Designing a nanobody against a Caprinae lipocalin-family protein

The target is a lipocalin/cytosolic fatty-acid binding domain-containing protein from Caprinae.

Target sequence: MKAVFLTLLLGLVCAAQEAPAQPESSEITAKWYTIYMAADHKEKIEEGGPLRTYFRQLECIDSCEKMSITFILTNYDSCTLITVVAQRAEENVYHVDYMGKNSVQLIPASESMLVFYAENFDGEKTTKVTYALGKGDSLSQEDIQKYEEINNERGIPNENTEDGSNTDNCPK

Starting nanobody, numbered sequentially rather than by an antibody scheme: QVQLVESGGGLVQAGGSLRLSCAASGSIFSNSLRGWYRQAPGKQRELVAAIVSDRNAFYADSVKGRFTLSRDNAKNTVYLQMNSLKPEDTAVYYCNVPKEESYWGQGTQVTVSS

Folding the sequences together gives this model.
Amino acid sequence: MKAVFLTLLLGLVCAAQEAPAQPESSEITAKWYTIYMAADHKEKIEEGGPLRTYFRQLECIDSCEKMSITFILTNYDSCTLITVVAQRAEENVYHVDYMGKNSVQLIPASESMLVFYAENFDGEKTTKVTYALGKGDSLSQEDIQKYEEINNERGIPNENTEDGSNTDNCPK
Amino acid sequence: QVQLVESGGGLVQAGGSLRLSCAASGSIFSNSLRGWYRQAPGKQRELVAAIVSDRNAFYADSVKGRFTLSRDNAKNTVYLQMNSLKPEDTAVYYCNVPKEESYWGQGTQVTVSS
Repeated sequence: MKAVFLTLLLGLVCAAQEAPAQPESSEITAKWYTIYMAADHKEKIEEGGPLRTYFRQLECIDSCEKMSITFILTNYDSCTLITVVAQRAEENVYHVDYMGKNSVQLIPASESMLVFYAENFDGEKTTKVTYALGKGDSLSQEDIQKYEEINNERGIPNENTEDGSNTDNCPK
Repeated sequence: QVQLVESGGGLVQAGGSLRLSCAASGSIFSNSLRGWYRQAPGKQRELVAAIVSDRNAFYADSVKGRFTLSRDNAKNTVYLQMNSLKPEDTAVYYCNVPKEESYWGQGTQVTVSS
């Protein structure tokens, strides 16, 4: 008697890691606050660094063909509100001039966390930087873990993480 | 629309000084980010210095301590004072304002002879 192989069709959802699709305006346009930031060149996000930024607002313009980015740069105890407008270059990539050339990707990691990923080229070096953006002053443990995974995937050391929420001493 | 006009470039011996000016016309806010970039032949354009406010300026490591950035909001002008110039500072220097569209001037040539 030949054994009949019962082929169990596993509903193997290949969780094809969804490449970040084009983000929708509803996922982007909001007030956002930097809770954490991390970079492969840590000095860029340390006190006085050009990439130590405290987010305030993101806004899609023209069906997200442009993105308004509003943040605070602190230096010498000053709070300077800056708005730059990024242009969409590819489905999920924006370009903007700020302290050099930047390629930006937005990662809507959860309903409460948006990760802002940038590669900044200042003419001498490229810095990979992430900002974990939240709607309040903290993130859940689940969101923190997801942020750490995003940094790992990009080769950004998690030991280079800076606290954004407890160091944000500027008007909200 | 913003127009940027650089001036003050020229030929100078190593160790000398130059002062570059970037005059802007059109609508500019006092808290706008203003940058100086340079491009040597065959190289990518690199950030030299950037200023947001009177107290908030950044300098590339290669120019720190030698170059000073200042602004005159009444004249809508940013100045780059370049001291202790070296042959490796030879480049076309560009002024930049990153707004909805990144605005660039035509550039001013700085040549530093040894």

All structures and binding changes described here are computed predictions, not laboratory measurements.

1. What happens when E100G removes a glutamate side chain from the binder's CDR3? Result: Computed binding is essentially unchanged, and the starting design remains the incumbent, the best design so far. E100 rests against target V85 and makes a backbone hydrogen bond to Q87, whereas glycine bonds main chain to main chain with target T83 and V85. That pairing may offset the missing side chain.

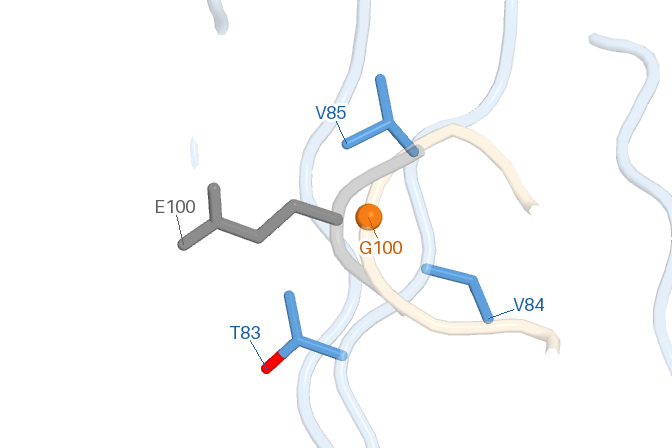
E100G near target T83, V84 and V85, with the old binder laid onto the new pose (old side chain gray, new residue orange, target residues blue). Throughout, dashed lines are the polar contacts of just the one model drawn; the discussion ignores those that don't recur across predictions.

2. How does the binder fare with V52T, S53I and F58I in CDR2? Result: The variant ranks far lower and is dropped. In the incumbent, V52 touches target T80 and I82, S53 grazes T80, and F58 lies against P50 and M99. The variant cannot be placed reliably, so its contacts are unknown. Loss of the aromatic ring is a plausible cause, though it is not isolated here.

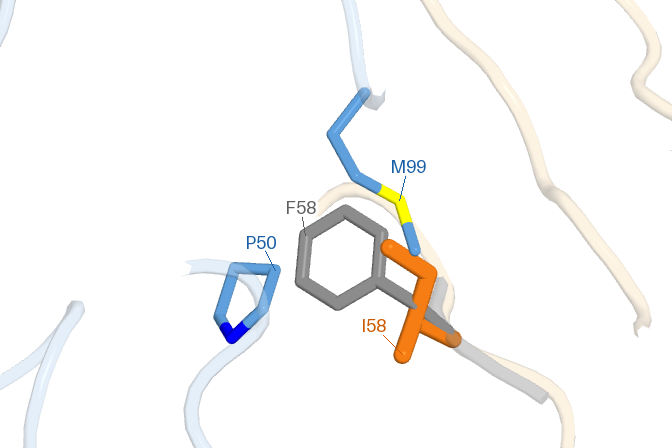
F58I laid onto the earlier pose, beside target P50 and M99.

3. What does P98N do, replacing a rigid CDR3 proline with a small amide? Result: Computed binding goes up sharply, and this variant becomes the incumbent. Proline sits against target D97, while asparagine contacts target V84 and hydrogen-bonds to the backbone of V85. Unlike proline, asparagine can donate hydrogen bonds and leaves the loop freer, which probably helps CDR3 fit this strand.

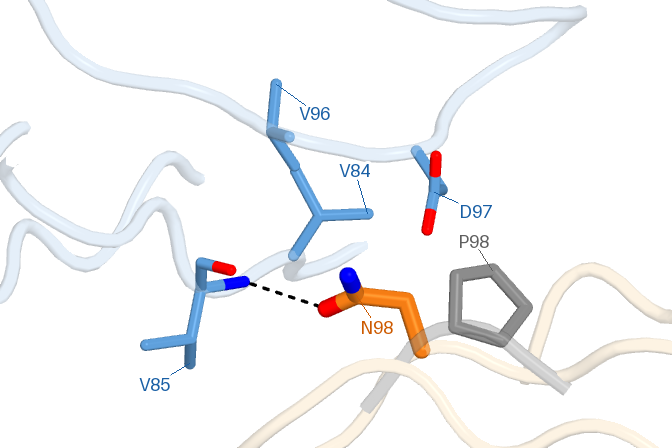
P98N among target V84, V85, V96 and D97.

4. How do the basic residues of N98K, K99R and S102R affect CDR3? Result: They are predicted to weaken binding greatly, and none is kept. Beforehand, binder N98 engages target V84 and V85, K99 brushes V85, and S102 hydrogen-bonds to D97. No dependable pose emerges afterwards. Although target D97 is acidic, long cationic side chains may fit poorly where short polar ones sat.

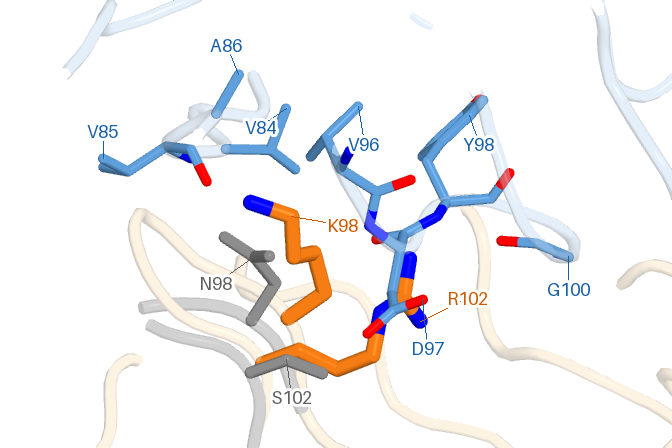
N98K and S102R laid onto the earlier pose, near target V84, V85, D97 and Y98.

5. What follows from R55D in CDR2 with N96K and E100D in CDR3? Result: Computed binding goes down steeply, so the incumbent stays. Its R55 forms a salt bridge with target D77 and a backbone hydrogen bond to N75. Binder N96 only skims target D97, as E100 does K66, V85 and Q87. The variant's placement is uncertain. Charge reversal near D77 could be repulsive, but the other mutations may contribute.

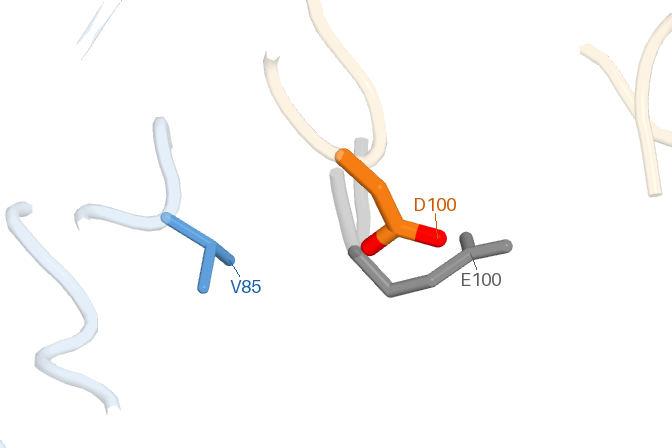
E100D laid onto the earlier pose, next to target V85.

6. What if L33W, F58M and S102E alter all three binder CDRs at once? Result: This variant ranks much lower and is discarded. In the incumbent, L33 meets target Y98 and M99, F58 covers G49, P50, L73 and M99, and S102 bonds to D97. With no trustworthy new pose, explanations are tentative: tryptophan may crowd its site, methionine lacks a flat ring, and glutamate may repel D97.

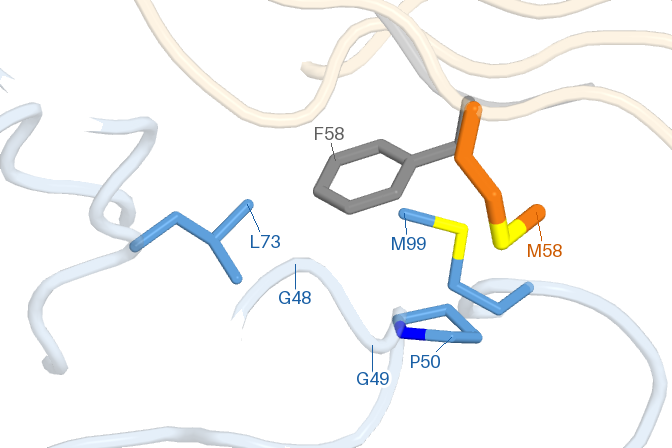
F58M laid onto the earlier pose, with target G48, G49, P50, L73 and M99.

7. What does E100G do now that the binder carries N98? Result: It is predicted to weaken binding substantially and is not adopted. Glutamate's faint contacts with target K66, V85 and Q87 give way to a main-chain hydrogen bond with V85. Meanwhile, binder N98 loses its bond to V85, and F58 loses contact with target G49. Since the same mutation is neutral in the starting design, the cost may come from rearranging this particular loop.

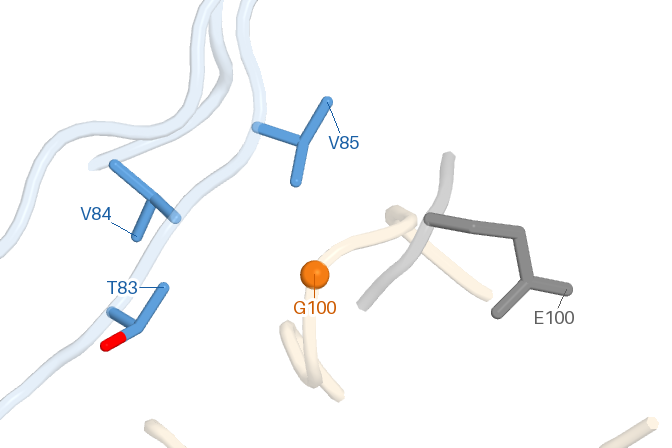
E100G alongside target T83, V84 and V85.

8. Does it matter when S32N enlarges a small polar residue in CDR1? Result: Computed binding goes up, and S32N joins P98N in the incumbent. Serine has no consistent target contact, and asparagine only just reaches target T83. However, binder N31 gains hydrogen bonding to T83, including through the backbone, and L33 gains contact with target I82. The benefit seems indirect, and comes even as binder F58 loses target G49 and L73.

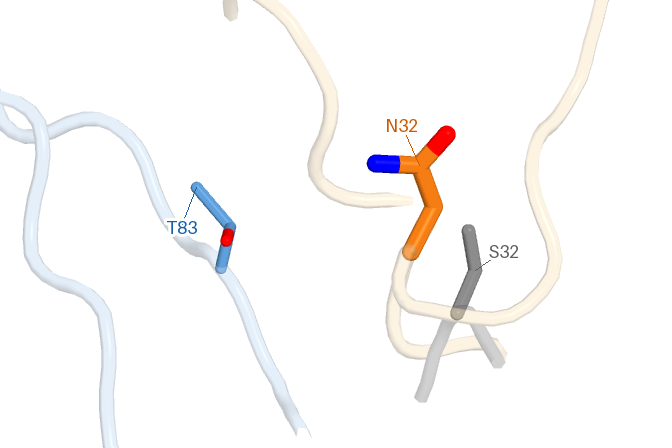
S32N beside target T83.

9. What is the effect of glycines from D54G and R55G in CDR2 and E100G in CDR3? Result: The variant ranks far below the incumbent and is set aside. Binder D54 and R55 have no steady partners here, and their replacements merely graze the target around N75. Position 100 trades a backbone bond to target Q87 for pairing with T83 and V85. Binder N31 switches from target T83 to L81, and L33 leaves I82. Added flexibility may outweigh the contacts gained.

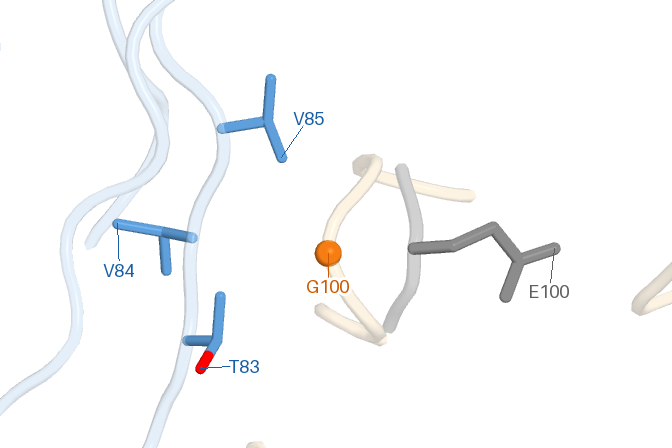
E100G near target T83, V84 and V85, with the old binder laid onto the new pose.

10. How do V52T in CDR2 and N98Q and K99Q in CDR3 act together? Result: They are predicted to strengthen binding, and all three are carried forward. Binder T52 keeps target T80 but not L73. Q98 keeps target V84 without asparagine's bonds to the V85 and D97 backbones, and position 99 shifts its light touch from V85 to T83. Elsewhere, binder D54 gains a hydrogen bond to target T80 and F58 recovers G49 and L73, while N31 loses its bonds to T83 and L33 leaves I82. Better seating of CDR2 may explain the gain, but no single mutation can be credited.

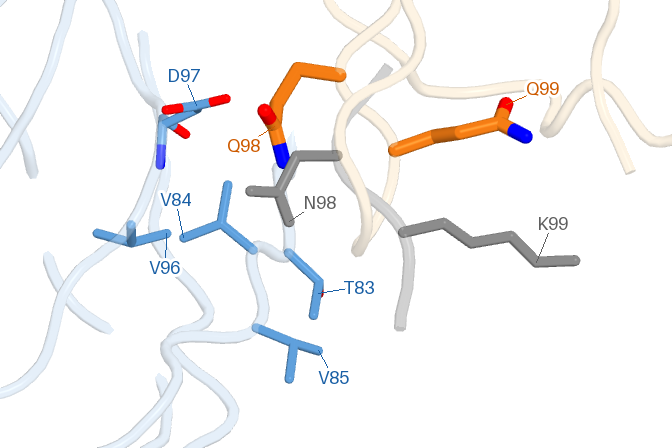
N98Q and K99Q with target T83, V84, V85, V96 and D97.

11. What does E100G do next to the binder's Q98 and Q99? Result: Computed binding holds about level, and the incumbent keeps E100. Glutamate already pairs through its backbone with target T83 and V85. Glycine preserves that pairing but gives up the packing, while binder Q98 gains a bond to the backbone of target D97. In this setting, the main chain appears to matter more than the side chain.

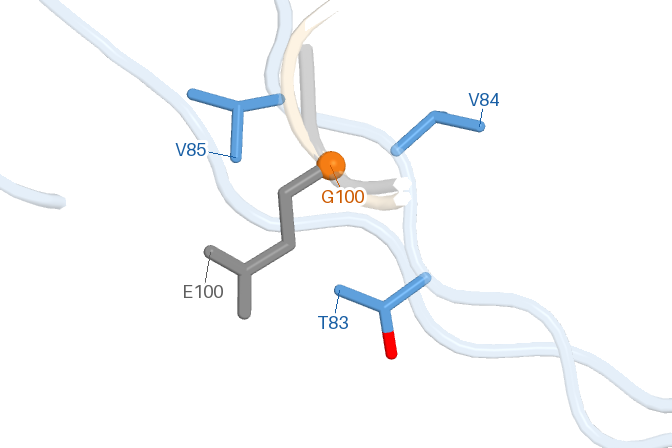
E100G facing target T83, V84 and V85.

12. What happens when F58L alone swaps a CDR2 aromatic ring for a branched aliphatic group? Result: Computed binding goes down by a large margin, so F58 stays. Phenylalanine spans target G49, P50, L73 and M99, but leucine reaches only P50 and L73. Hydrophobicity alone seems insufficient, and the broad ring is probably needed to bridge the target loops bearing G49 and M99.

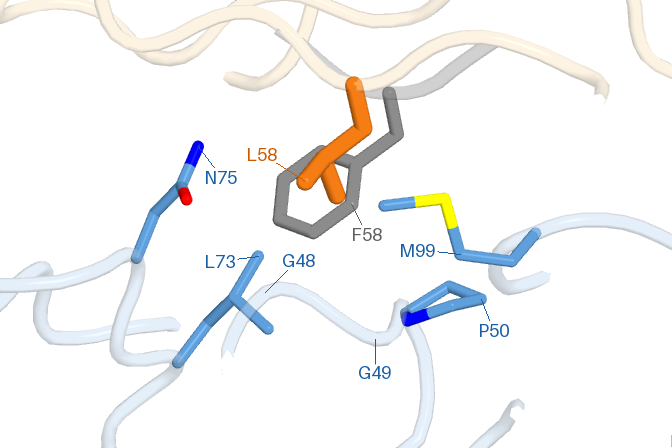
F58L among target G48, G49, P50, L73, N75 and M99.

13. How does the binder respond to D54G by itself in CDR2? Result: It ranks about the same, and the incumbent is unchanged. Aspartate's hydrogen bond to target T80 gives way to slight contact with S78 and T80, and binder N56 loses its bond to S78. Possibly in compensation, binder T52 now bonds to T80 and touches L73, while framework E46 meets target E124.

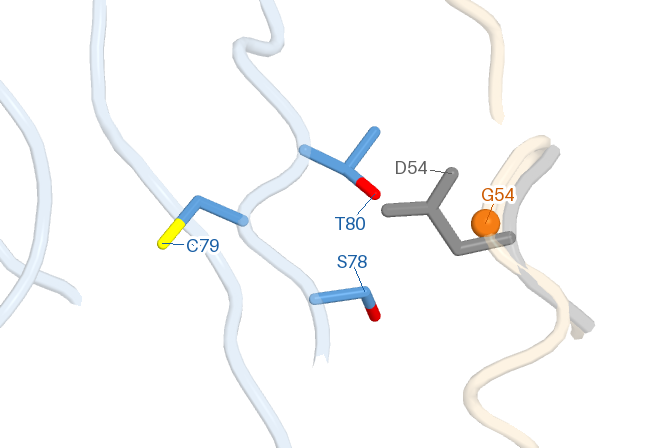
D54G beside target S78, C79 and T80.

14. What comes of putting an aromatic ring into CDR1 with L33F? Result: The mutation is predicted to weaken binding and is left out. Phenylalanine retains leucine's contacts with target Y98 and M99 and adds I82. Binder D54 and Q98 gain contacts too, but E100 loses its backbone pairing with target T83 and V85. The larger side chain may push CDR3 out of alignment with that strand.

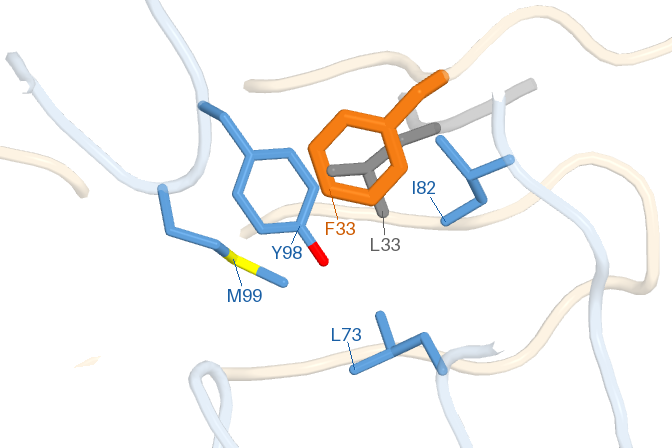
L33F with target L73, I82, Y98 and M99.

15. How do the beta-branched hydrophobic residues of L33I, T52I and F58V suit CDR1 and CDR2? Result: The variant ranks much lower and is not retained. Binder I33 adds target I82 to Y98 and M99, I52 moves from T80 to L73 and M99, and D54 loses its bond to T80. Of the target patch that F58 covers, valine holds only P50. That loss is a likely contributor, given the outcome of F58L.

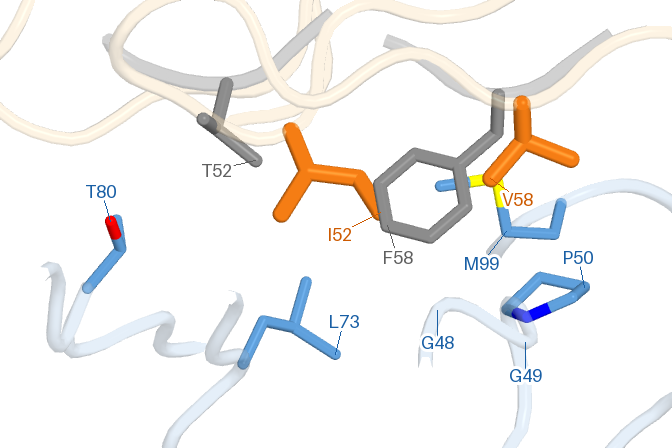
F58V and T52I near target G49, P50, L73, T80 and M99.

16. What if L33F, A50R and S102Y enlarge a side chain in each binder CDR? Result: Computed binding goes down markedly, and the incumbent stands. Its L33 lies against target Y98 and M99, A50 against M99, and S102 both touches and hydrogen-bonds to D97. The variant yields no reliable pose. L33F is already unfavorable alone, and arginine beside M99 or tyrosine beside D97 may add crowding.

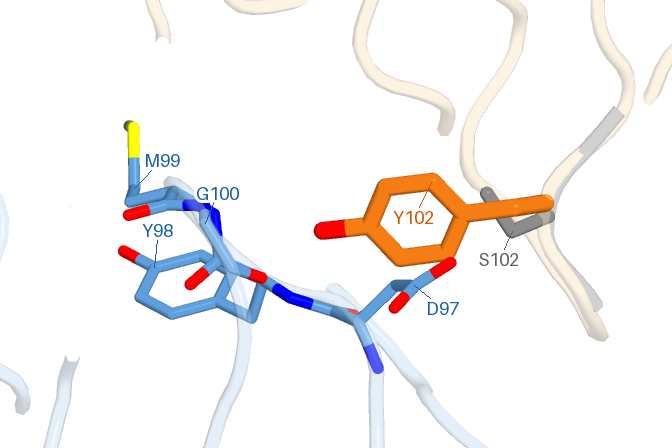
S102Y laid onto the earlier pose, by target D97, Y98, M99 and G100.

The best design overall is variant 10, which differs from the start by S32N, V52T, P98Q and K99Q. It ranks far higher than the starting nanobody, and its interface is predicted with confidence.

Final sequence: QVQLVESGGGLVQAGGSLRLSCAASGSIFSNNLRGWYRQAPGKQRELVAAITSDRNAFYADSVKGRFTLSRDNAKNTVYLQMNSLKPEDTAVYYCNVQQEESYWGQGTQVTVSS

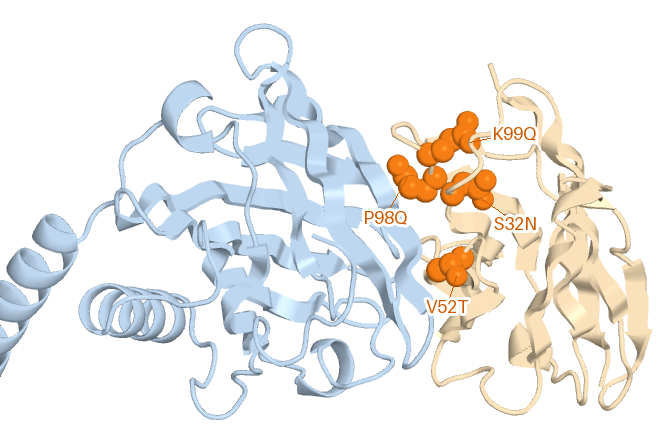
The final complex, with the target pale blue, the binder pale orange and side chains that differ from the start as orange spheres.

The predictions favor a binder that surrounds target M99 with well-fitted hydrophobic side chains: L33, L47, A50 and F58. The clearest preference is for phenylalanine at 58, which also covers target G49, P50 and L73. At 33, leucine is favored over a bulkier ring. The framework contributes as well, though it is never varied: binder Y37, Q44, L47 and S62 meet target G100, F121, D122 and E124, respectively.

Around this core, the favored residues are mostly neutral and polar. In CDR3, these are an amide at 98 against target V84 and serine at 102 by target D97, with the backbone at 100 pairing with target T83 and V85. In CDR2, T52, N56 and the replaceable D54 line the target from N75 to T80. Asparagine at binder position 32 appears to help through its neighbors.

The predictions argue against proline at binder position 98, smaller aliphatic residues at 58 and extra bulk at 33. Combinations that add large or charged side chains, or several glycines, also rank poorly, although individual blame is uncertain. Glycine at 100 is neutral at best, and its cost depends on the surrounding sequence.